Fitting a minibinder to an acidic patch on a DNA repair protein

A surface that mixes exposed carboxylates with nonpolar side chains poses an awkward problem: a binder must cover the greasy parts while compensating any charges it takes out of water. This site, a helix and adjoining loop on O6-methylguanine-DNA methyltransferase from Coxiellaceae, presented just that mixture.

Target sequence: MSDAVCYQATVSTPVGKIGVRTSDDHLLGIDYLYDDSILVKPKTILAKETVEQLLCYFADPEFPFEIPIALGLTPFQETVLNALRTIPVGTTRTYAQLAEQLDTRARPIGNACRKNPIPIIIPCHRVVAATHLGGYSSATKGKLLAVKQWLLQHESASFESNLGEKLKKTK

The starting minibinder, 84 residues long: MSEKEKFRLKVFEFVEKFLEENGKPEVRAKVQIVAPESEDESYKAKVYLIKDYTVDVAGIEFKNFSELEKVLEKVLKFLKEVLQ

The two are predicted to dock like this:
């Protein structure tokens, strides 16, 4: 129930409606919303910037997010999520690979990924199991797994643009 | 902050100031310069035009950092044409 959650913006995207939670100074969360959720124009400059960067990412998966983030997690969980931010677009890591990188076990990595409050921007969708996509959230397994598949496919597409020819023609 | 990040920040500030002086209030632009990860790849300059929750992206590739001034002139000319 969304009555207890105050979004500073909500926006439609190719993966559904998304809610943005900010303080004055930091991005706090991104939530996937139901299709019937009400769209809310950005209430703060940071929320507007976050929406704009998300839209840029959906237009070009190589768009580099630059938004101040506050996680409010344990130091270990923040270490894991910060490591996710180094996984390049168009690539993936397994839970075991991250566990080895961080000198820990795969289960704590998976737990930290499930607690990611800022999906898409912190790319937990780029973490997979060795033989399959793995999980992406425990809440709505089928729908959110489809979002993970969409994001990974979006990121595997090469960048090409008809608008790029227009830019080259402007002498 | 790396040299790529410093450069990207400076270009963003330049385009923002240009739009403030010349652009339409309802259109925003972001400009990014991306250095190649290997010597076989090119630099990329990308322009993101944002209006009413839609984004158009344009890009120019160039081989040498020395070409940057020319590329930025093209980006500026492009923005003037789009924002009229």
């Amino acid at each position: 129930m969304s009555d207890a959650v105050c979004y500073q913006a909500t926006v439609s995207t190719p993966v559904g409606k998304i809610g943005v939670r900010t303080s004055d100074d930091h991005l706090l969360g991104i939530d996937y919303l139901y299709d019937d959720s009400i769209l809310v124009k950005p209430k703060t400059i940071l929320a507007k910037e976050t929406v704009e960067q998300l839209l840029c990412y959906f237009a070009d998966p190589e768009f580099p997010f630059e938004i101040p983030i506050a996680l409010g997690l344990t130091p270990f969980q923040e270490t894991v999520l910060n490591a996710l931010r180094t996984i390049p677009v168009g690539t993936t890591r397994t839970y075991a690979q991250l566990a080895e990188q961080l000198d820990t076990r795969a289960r704590p990595i998976g737990n930290a990924c499930r607690k990611n409050p800022i999906p898409i921007i912190i790319p937990c969708h780029r973490v997979v199991a060795a033989t399959h996509l793995g999980g992406y959230s425990s809440a709505t397994k089928g729908k959110l797994l489809a979002v993970k598949q969409w994001l990974l496919q979006h990121e595997s597409a090469s960048f090409e643009s008809n608008l790029g020819e227009k830019l080259k023609k402007t002498k | 902050m790396s040299e790529k990040e410093k450069f990207r920040l400076k270009v963003f500030e330049f385009v923002e100031k240009f739009l403030e002086e010349n652009g339409k209030p309802e259109v925003r632009a972001k400009v990014q310069i991306v250095a190649p990860e290997s010597e076989d790849e090119s630099y990329k300059a990308k322009v993101y035009l944002i209006k009413d929750y839609t984004v158009d992206v344009a890009g120019i590739e160039f081989k040498n950092f020395s070409e940057l001034e020319k590329v930025l002139e093209k980006v500026l000319k492009f923005l003037k044409e789009v924002l009229q």

Nothing was tested at the bench; all structures and effects on binding were a model's predictions. Each variant was made from, and compared with, the current lead, initially the starting design.

The first variant, Arg28→Ile/Tyr48→Ile, was predicted to be severely damaging. Arg28, on the binder's first strand, had formed salt bridges with target Glu49 and Glu52. Tyr48, on the second, had lain against target Cys56, Asp60 and Phe63 and hydrogen-bonded to Asp60. Isoleucine can supply neither polar interaction, but no reliable pose emerged and the blame could not be divided.

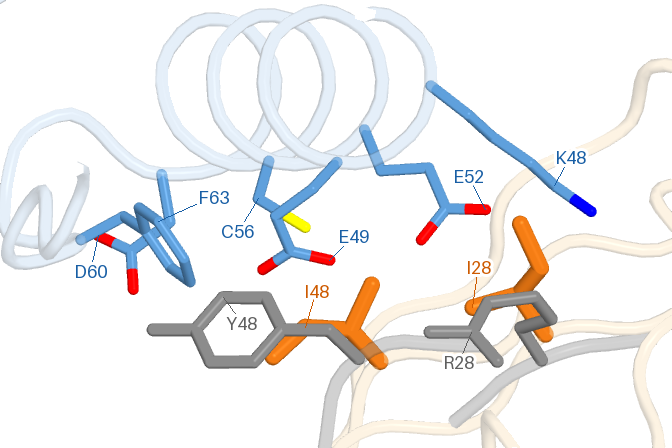
Arg28→Ile/Tyr48→Ile overlaid on the earlier pose, with old side chains gray, new ones orange and target residues, including Glu49, Glu52, Asp60 and Phe63, blue. Dashes in these pictures mark polar contacts in a single prediction; the description keeps to bonds found in a majority of the models.

Lys30→Arg, on the first strand, was predicted to be tolerated, without gain. Arginine kept the salt bridges to target Glu49 and Glu52 and leaned on Glu52 instead of Phe63, apparently an even trade between two cations.

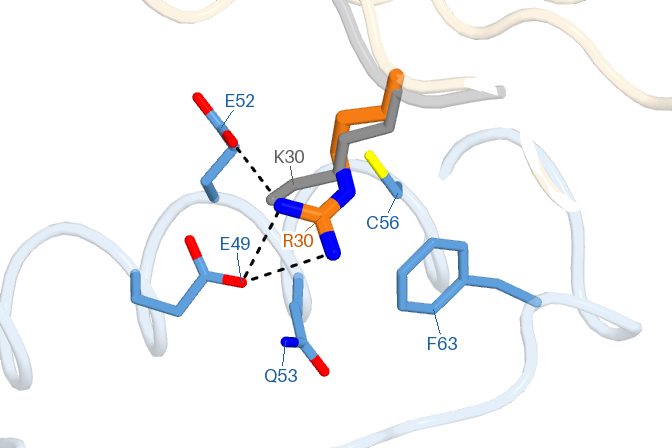
Lys30→Arg beside target Glu49, Glu52 and Phe63.

With Arg8→His/Lys30→Arg, predicted affinity stayed about level. Position 8, on the binder's first helix, lost its contact with target Pro64, while Arg30 again paired with the glutamates. Binder Lys46 gained packing against target Asp60, and binder Lys77 lost a hydrogen bond to the backbone of target Lys171.

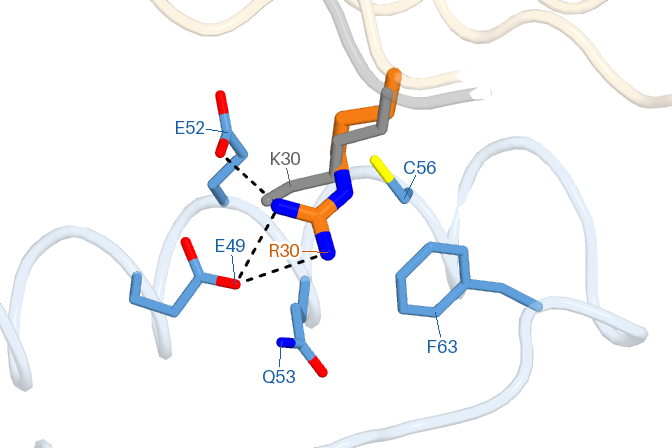
Lys30→Arg in the double variant, with target Glu49, Glu52 and Phe63.

Arg8→His alone was predicted to be harmless. The shorter histidine found no stable partner, suggesting that the arginine's contact with target Pro64 had been worth little.

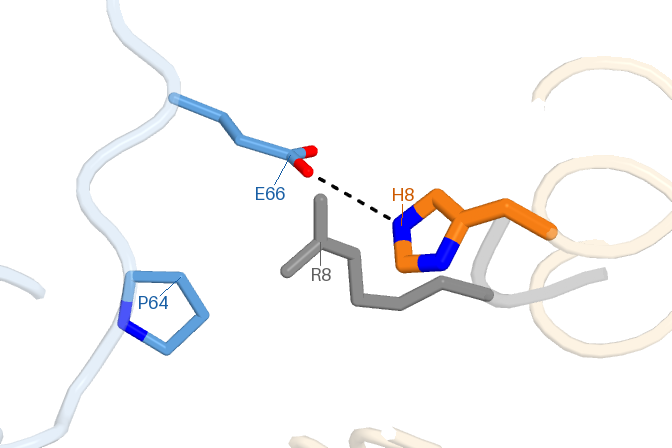
Arg8→His near target Pro64 and Glu66.

Val55→Tyr/Ile60→Val, both on the third strand, was expected to be a much weaker binder. Tyr55 kept target Leu55 and Ala59 but exchanged Cys56 for Phe58, and position 60 moved from target Leu167 to Leu163. The binder shifted, rearranging its hydrogen bonds to the target's C-terminal stretch. The ring may have been too bulky for the valine's place, though neither mutation was tried alone.

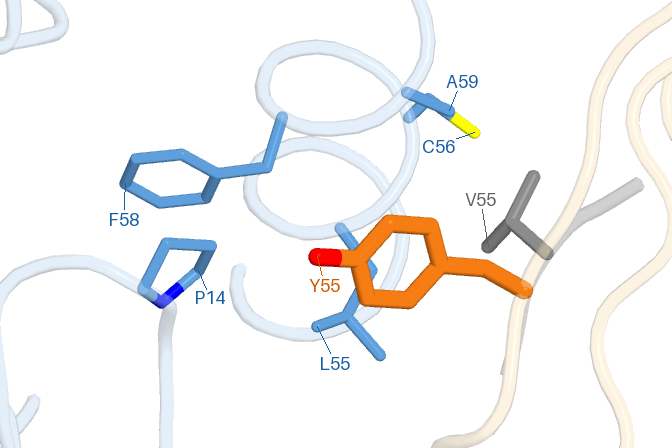
Val55→Tyr among target Leu55, Cys56, Phe58 and Ala59.

Arg8→Lys/Lys30→Gln was predicted to boost binding and became the current lead. Lys8 traded contact with target Pro64 for a salt bridge to Glu66. Gln30 replaced the salt bridges to target Glu49 and Glu52 with hydrogen bonds and rested on Cys56. As the pose adjusted, binder Gln32 reached target Phe63, while binder Tyr53, Val55 and Val57 gave up some packing. A neutral amide could evidently serve beside these acids, but either mutation might have supplied the gain.

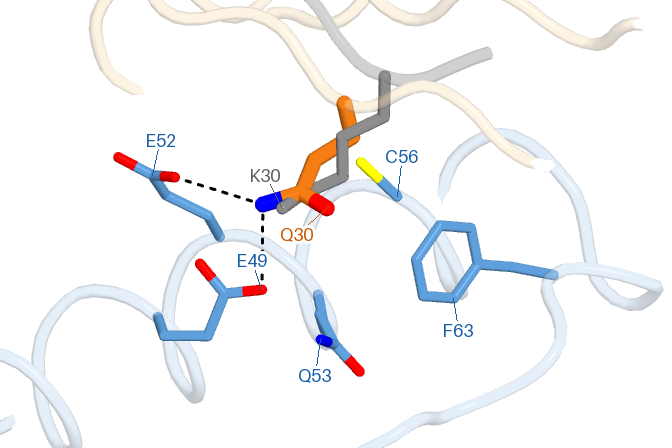
Lys30→Gln with target Glu49, Glu52 and Cys56.

Asp56→Glu left predicted affinity essentially unchanged. Neither acid at this third-strand position engaged the target consistently, so the extra methylene presumably had little to affect.

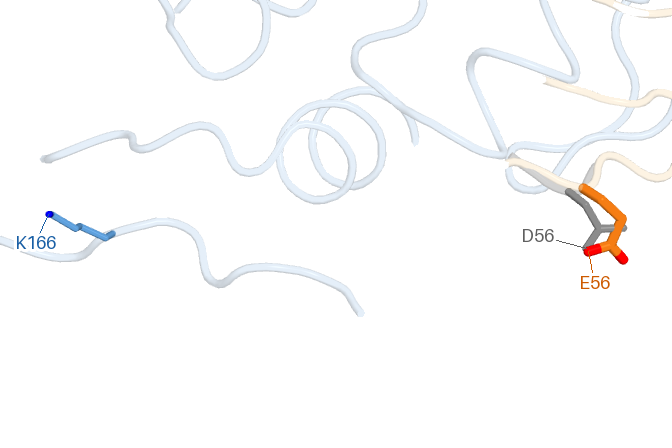
Asp56→Glu and target Lys166.

Predicted affinity was far lower for Val55→Ala/Val57→Asn. Val55 had sat against target Leu55 and Ala59, which alanine only grazed. Nearby on the third strand, position 57 made glancing contact both before and after, and the pose moved. Lost nonpolar coverage was a plausible cause, although asparagine is also a poorer strand former than valine.

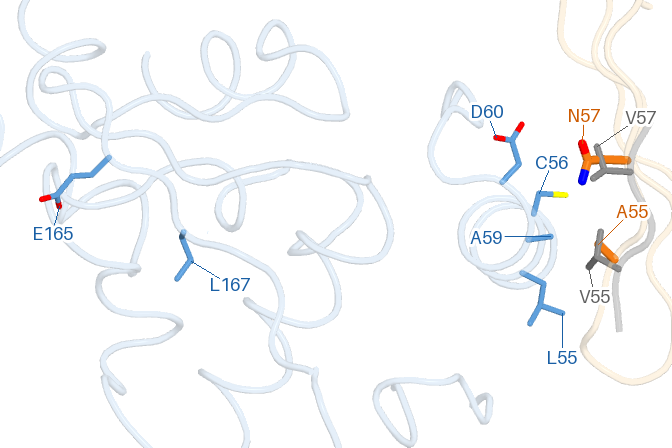
Val55→Ala/Val57→Asn opposite target Leu55, Ala59 and Asp60.

Arg28→Lys was predicted to be neutral. Lysine stayed against target Glu52 and no longer packed with target Lys48, but remained near that like charge, so the electrostatic balance probably changed little.

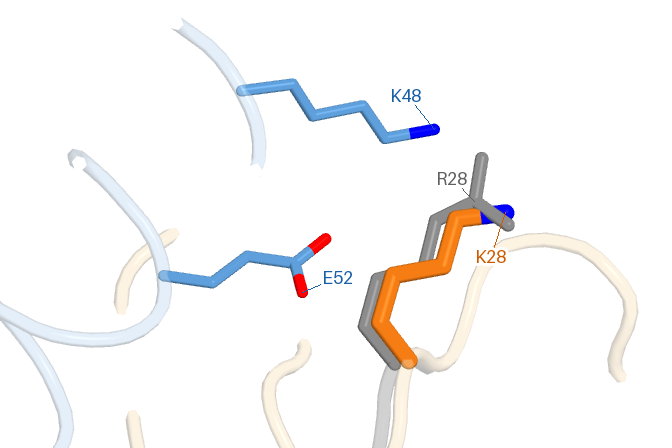
Arg28→Lys near target Lys48 and Glu52.

Arg28→Lys/Lys46→Asn was predicted to diminish binding sharply, and the binder could not be placed with confidence. Lys46, on the second strand, had bridged target Asp60 and Glu62, a job for which asparagine lacks both reach and charge. Since Arg28→Lys alone had made little difference, the loss of Lys46 was the likely cause.

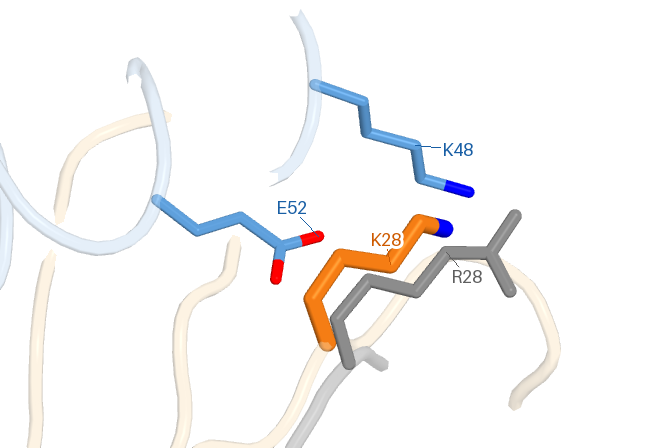
Arg28→Lys in the double variant, with target Lys48 and Glu52.

The pair Tyr48→Lys/Gly59→Leu was predicted to be very harmful and gave no dependable complex. A cation might seem suited to target Asp60, but lysine removed the ring that had covered target Cys56 and Phe63. Binder Gly59 had no lasting target contact, yet replacing it could have strained the third strand.

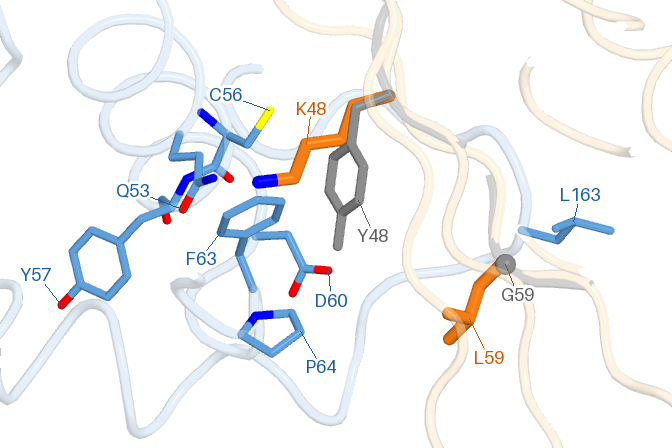
Tyr48→Lys/Gly59→Leu overlaid on the earlier pose, with target Cys56, Asp60, Phe63 and Leu163.

Tyr48→Phe/Tyr53→His was expected to be a weaker binder. Phenylalanine preserved the ring's packing but lost the hydrogen bond to target Asp60. In a binder loop, Tyr53 had covered target Val11 and Leu55, which the smaller, more polar histidine merely brushed. Either loss could have mattered.

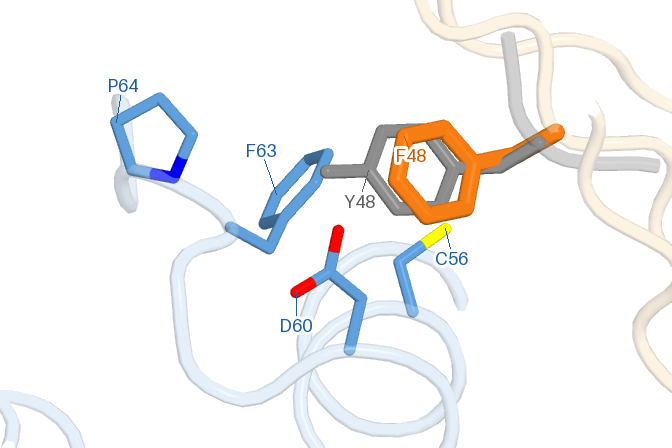
Tyr48→Phe with target Cys56, Asp60 and Phe63.

On its own, Tyr48→Met was predicted to be highly damaging, leaving no trustworthy pose. This isolated the tyrosine's importance: a flexible hydrophobic chain apparently could not replace a flat ring over target Cys56 and Phe63 together with a hydroxyl directed at Asp60.

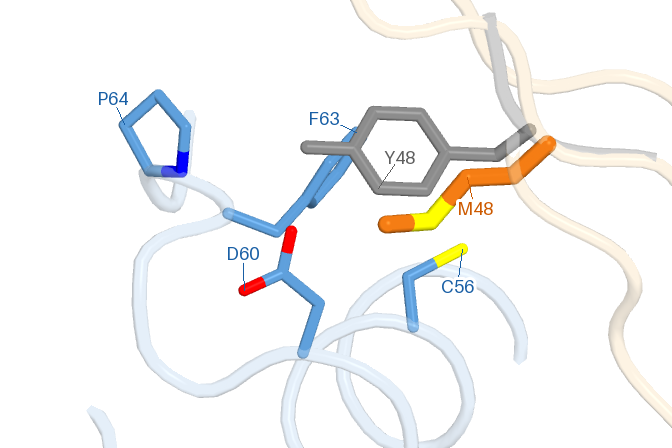
Tyr48→Met beside target Cys56, Asp60 and Phe63.

Gln32→Arg was predicted to be strongly advantageous and was carried forward as the current lead. The first-strand glutamine had simply rested on target Phe63 and Pro64. Arginine kept those contacts, added packing and a salt bridge with target Glu66, and hydrogen-bonded to target Gln53 and the Pro64 backbone. Its long stem and guanidinium seemed well suited to tying the target's helix and loop together. In the shifted pose, binder Val55 regained target Cys56, while binder Gln30 and Ile50 let go of target Glu52.

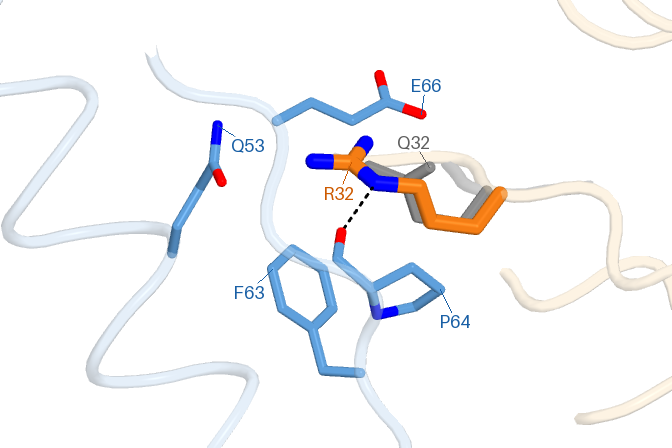
Gln32→Arg among target Gln53, Phe63, Pro64 and Glu66.

Lys46→Glu gave a much lower predicted affinity and no convincing placement. The reversal removed the salt bridges to target Asp60 and Glu62 and would have set a carboxylate against them, supporting the inference that this position needed positive charge.

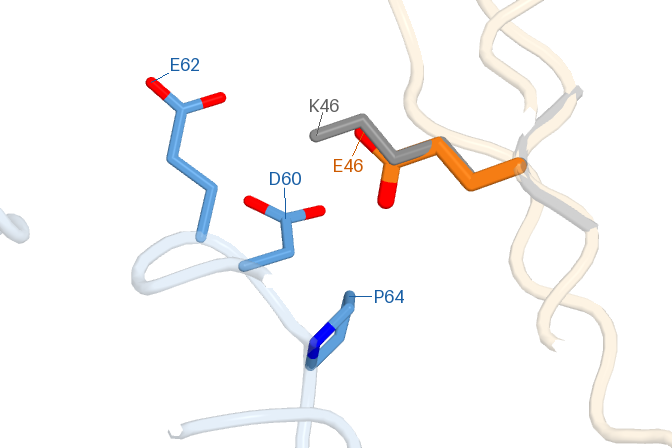
Lys46→Glu overlaid on the earlier pose, near target Asp60 and Glu62.

Lys8→Glu was predicted to be tolerated, and the current lead stood. The salt bridge to target Glu66 became a like-charge approach, while binder Glu5 ceased to crowd that same acid. That relief may have compensated, or the bridge may have mattered little with binder Arg32 already serving Glu66.

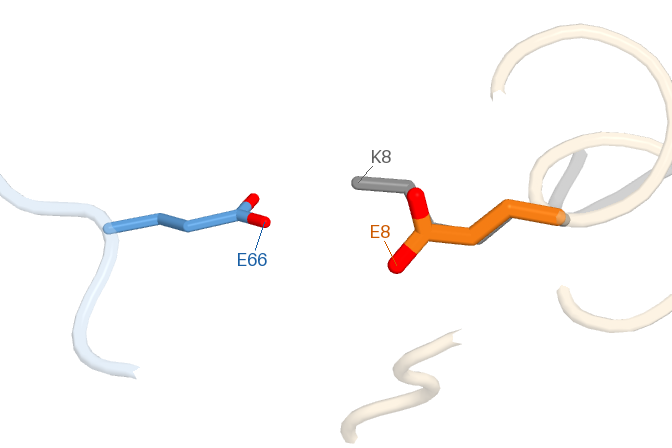
Lys8→Glu and target Glu66.

For Gln30→Trp/Val55→Phe, the prediction was greatly diminished binding, with no settled pose. Gln30 had hydrogen-bonded to target Glu49 and touched Cys56, and Val55 had fitted against target Leu55, Cys56 and Ala59. Large rings plausibly held the sheet away from the target helix, though their separate effects were unresolved.

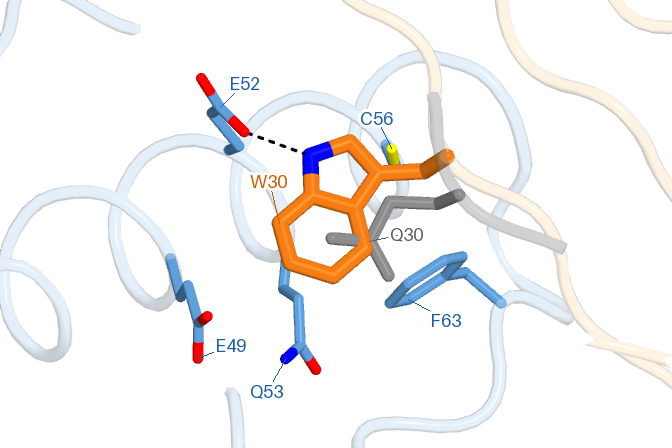
Gln30→Trp near target Glu49, Glu52 and Cys56.

Arg28→Gln/Tyr48→Leu was expected to be a far weaker binder. Gln28 kept its packing but lost a salt bridge to target Glu52. Leu48 still met target Cys56 and Phe63 but no longer engaged Asp60, and the pose shifted, drawing binder Val55 off Cys56. The methionine result made the missing tyrosine the stronger suspect.

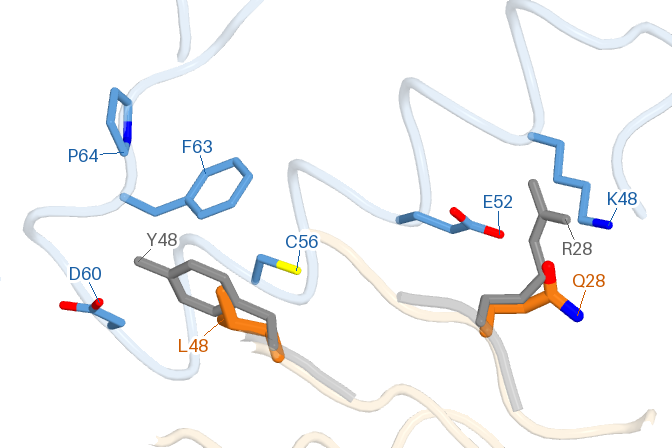
Arg28→Gln/Tyr48→Leu with target Glu52, Cys56, Asp60 and Phe63.

The best design overall carried Arg8→Lys/Lys30→Gln/Gln32→Arg. It had a confidently modelled interface and was predicted to bind far better than the start.

Final sequence: MSEKEKFKLKVFEFVEKFLEENGKPEVRAQVRIVAPESEDESYKAKVYLIKDYTVDVAGIEFKNFSELEKVLEKVLKFLKEVLQ

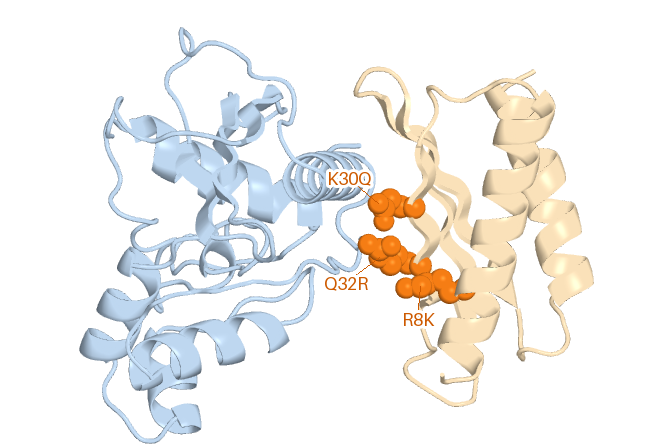
The final complex, with the target pale blue, the binder pale orange and side chains that differ from the start as orange spheres.

Taken together, the predictions favored a binder sheet with a nonpolar centre and well-placed cations beside it. Position 48 needed tyrosine, covering target Cys56 and Phe63 while hydrogen-bonding to Asp60. Lysine at 46 answered target Asp60 and Glu62, and arginine at 32 linked target Gln53, Pro64 and Glu66. Paired mutations suggested, less firmly, keeping a compact valine at 55 against the target helix and tyrosine at 53 over target Val11 and Leu55.

There was more freedom at binder positions 8 and 56, while 28 accepted arginine or lysine and 30 accepted either cation or glutamine. The predictions argued against aliphatic replacements for Tyr48 and against removing or reversing the charge of Lys46. More tentatively, they disfavored large rings at 30 and 55, or trimming 55 to alanine.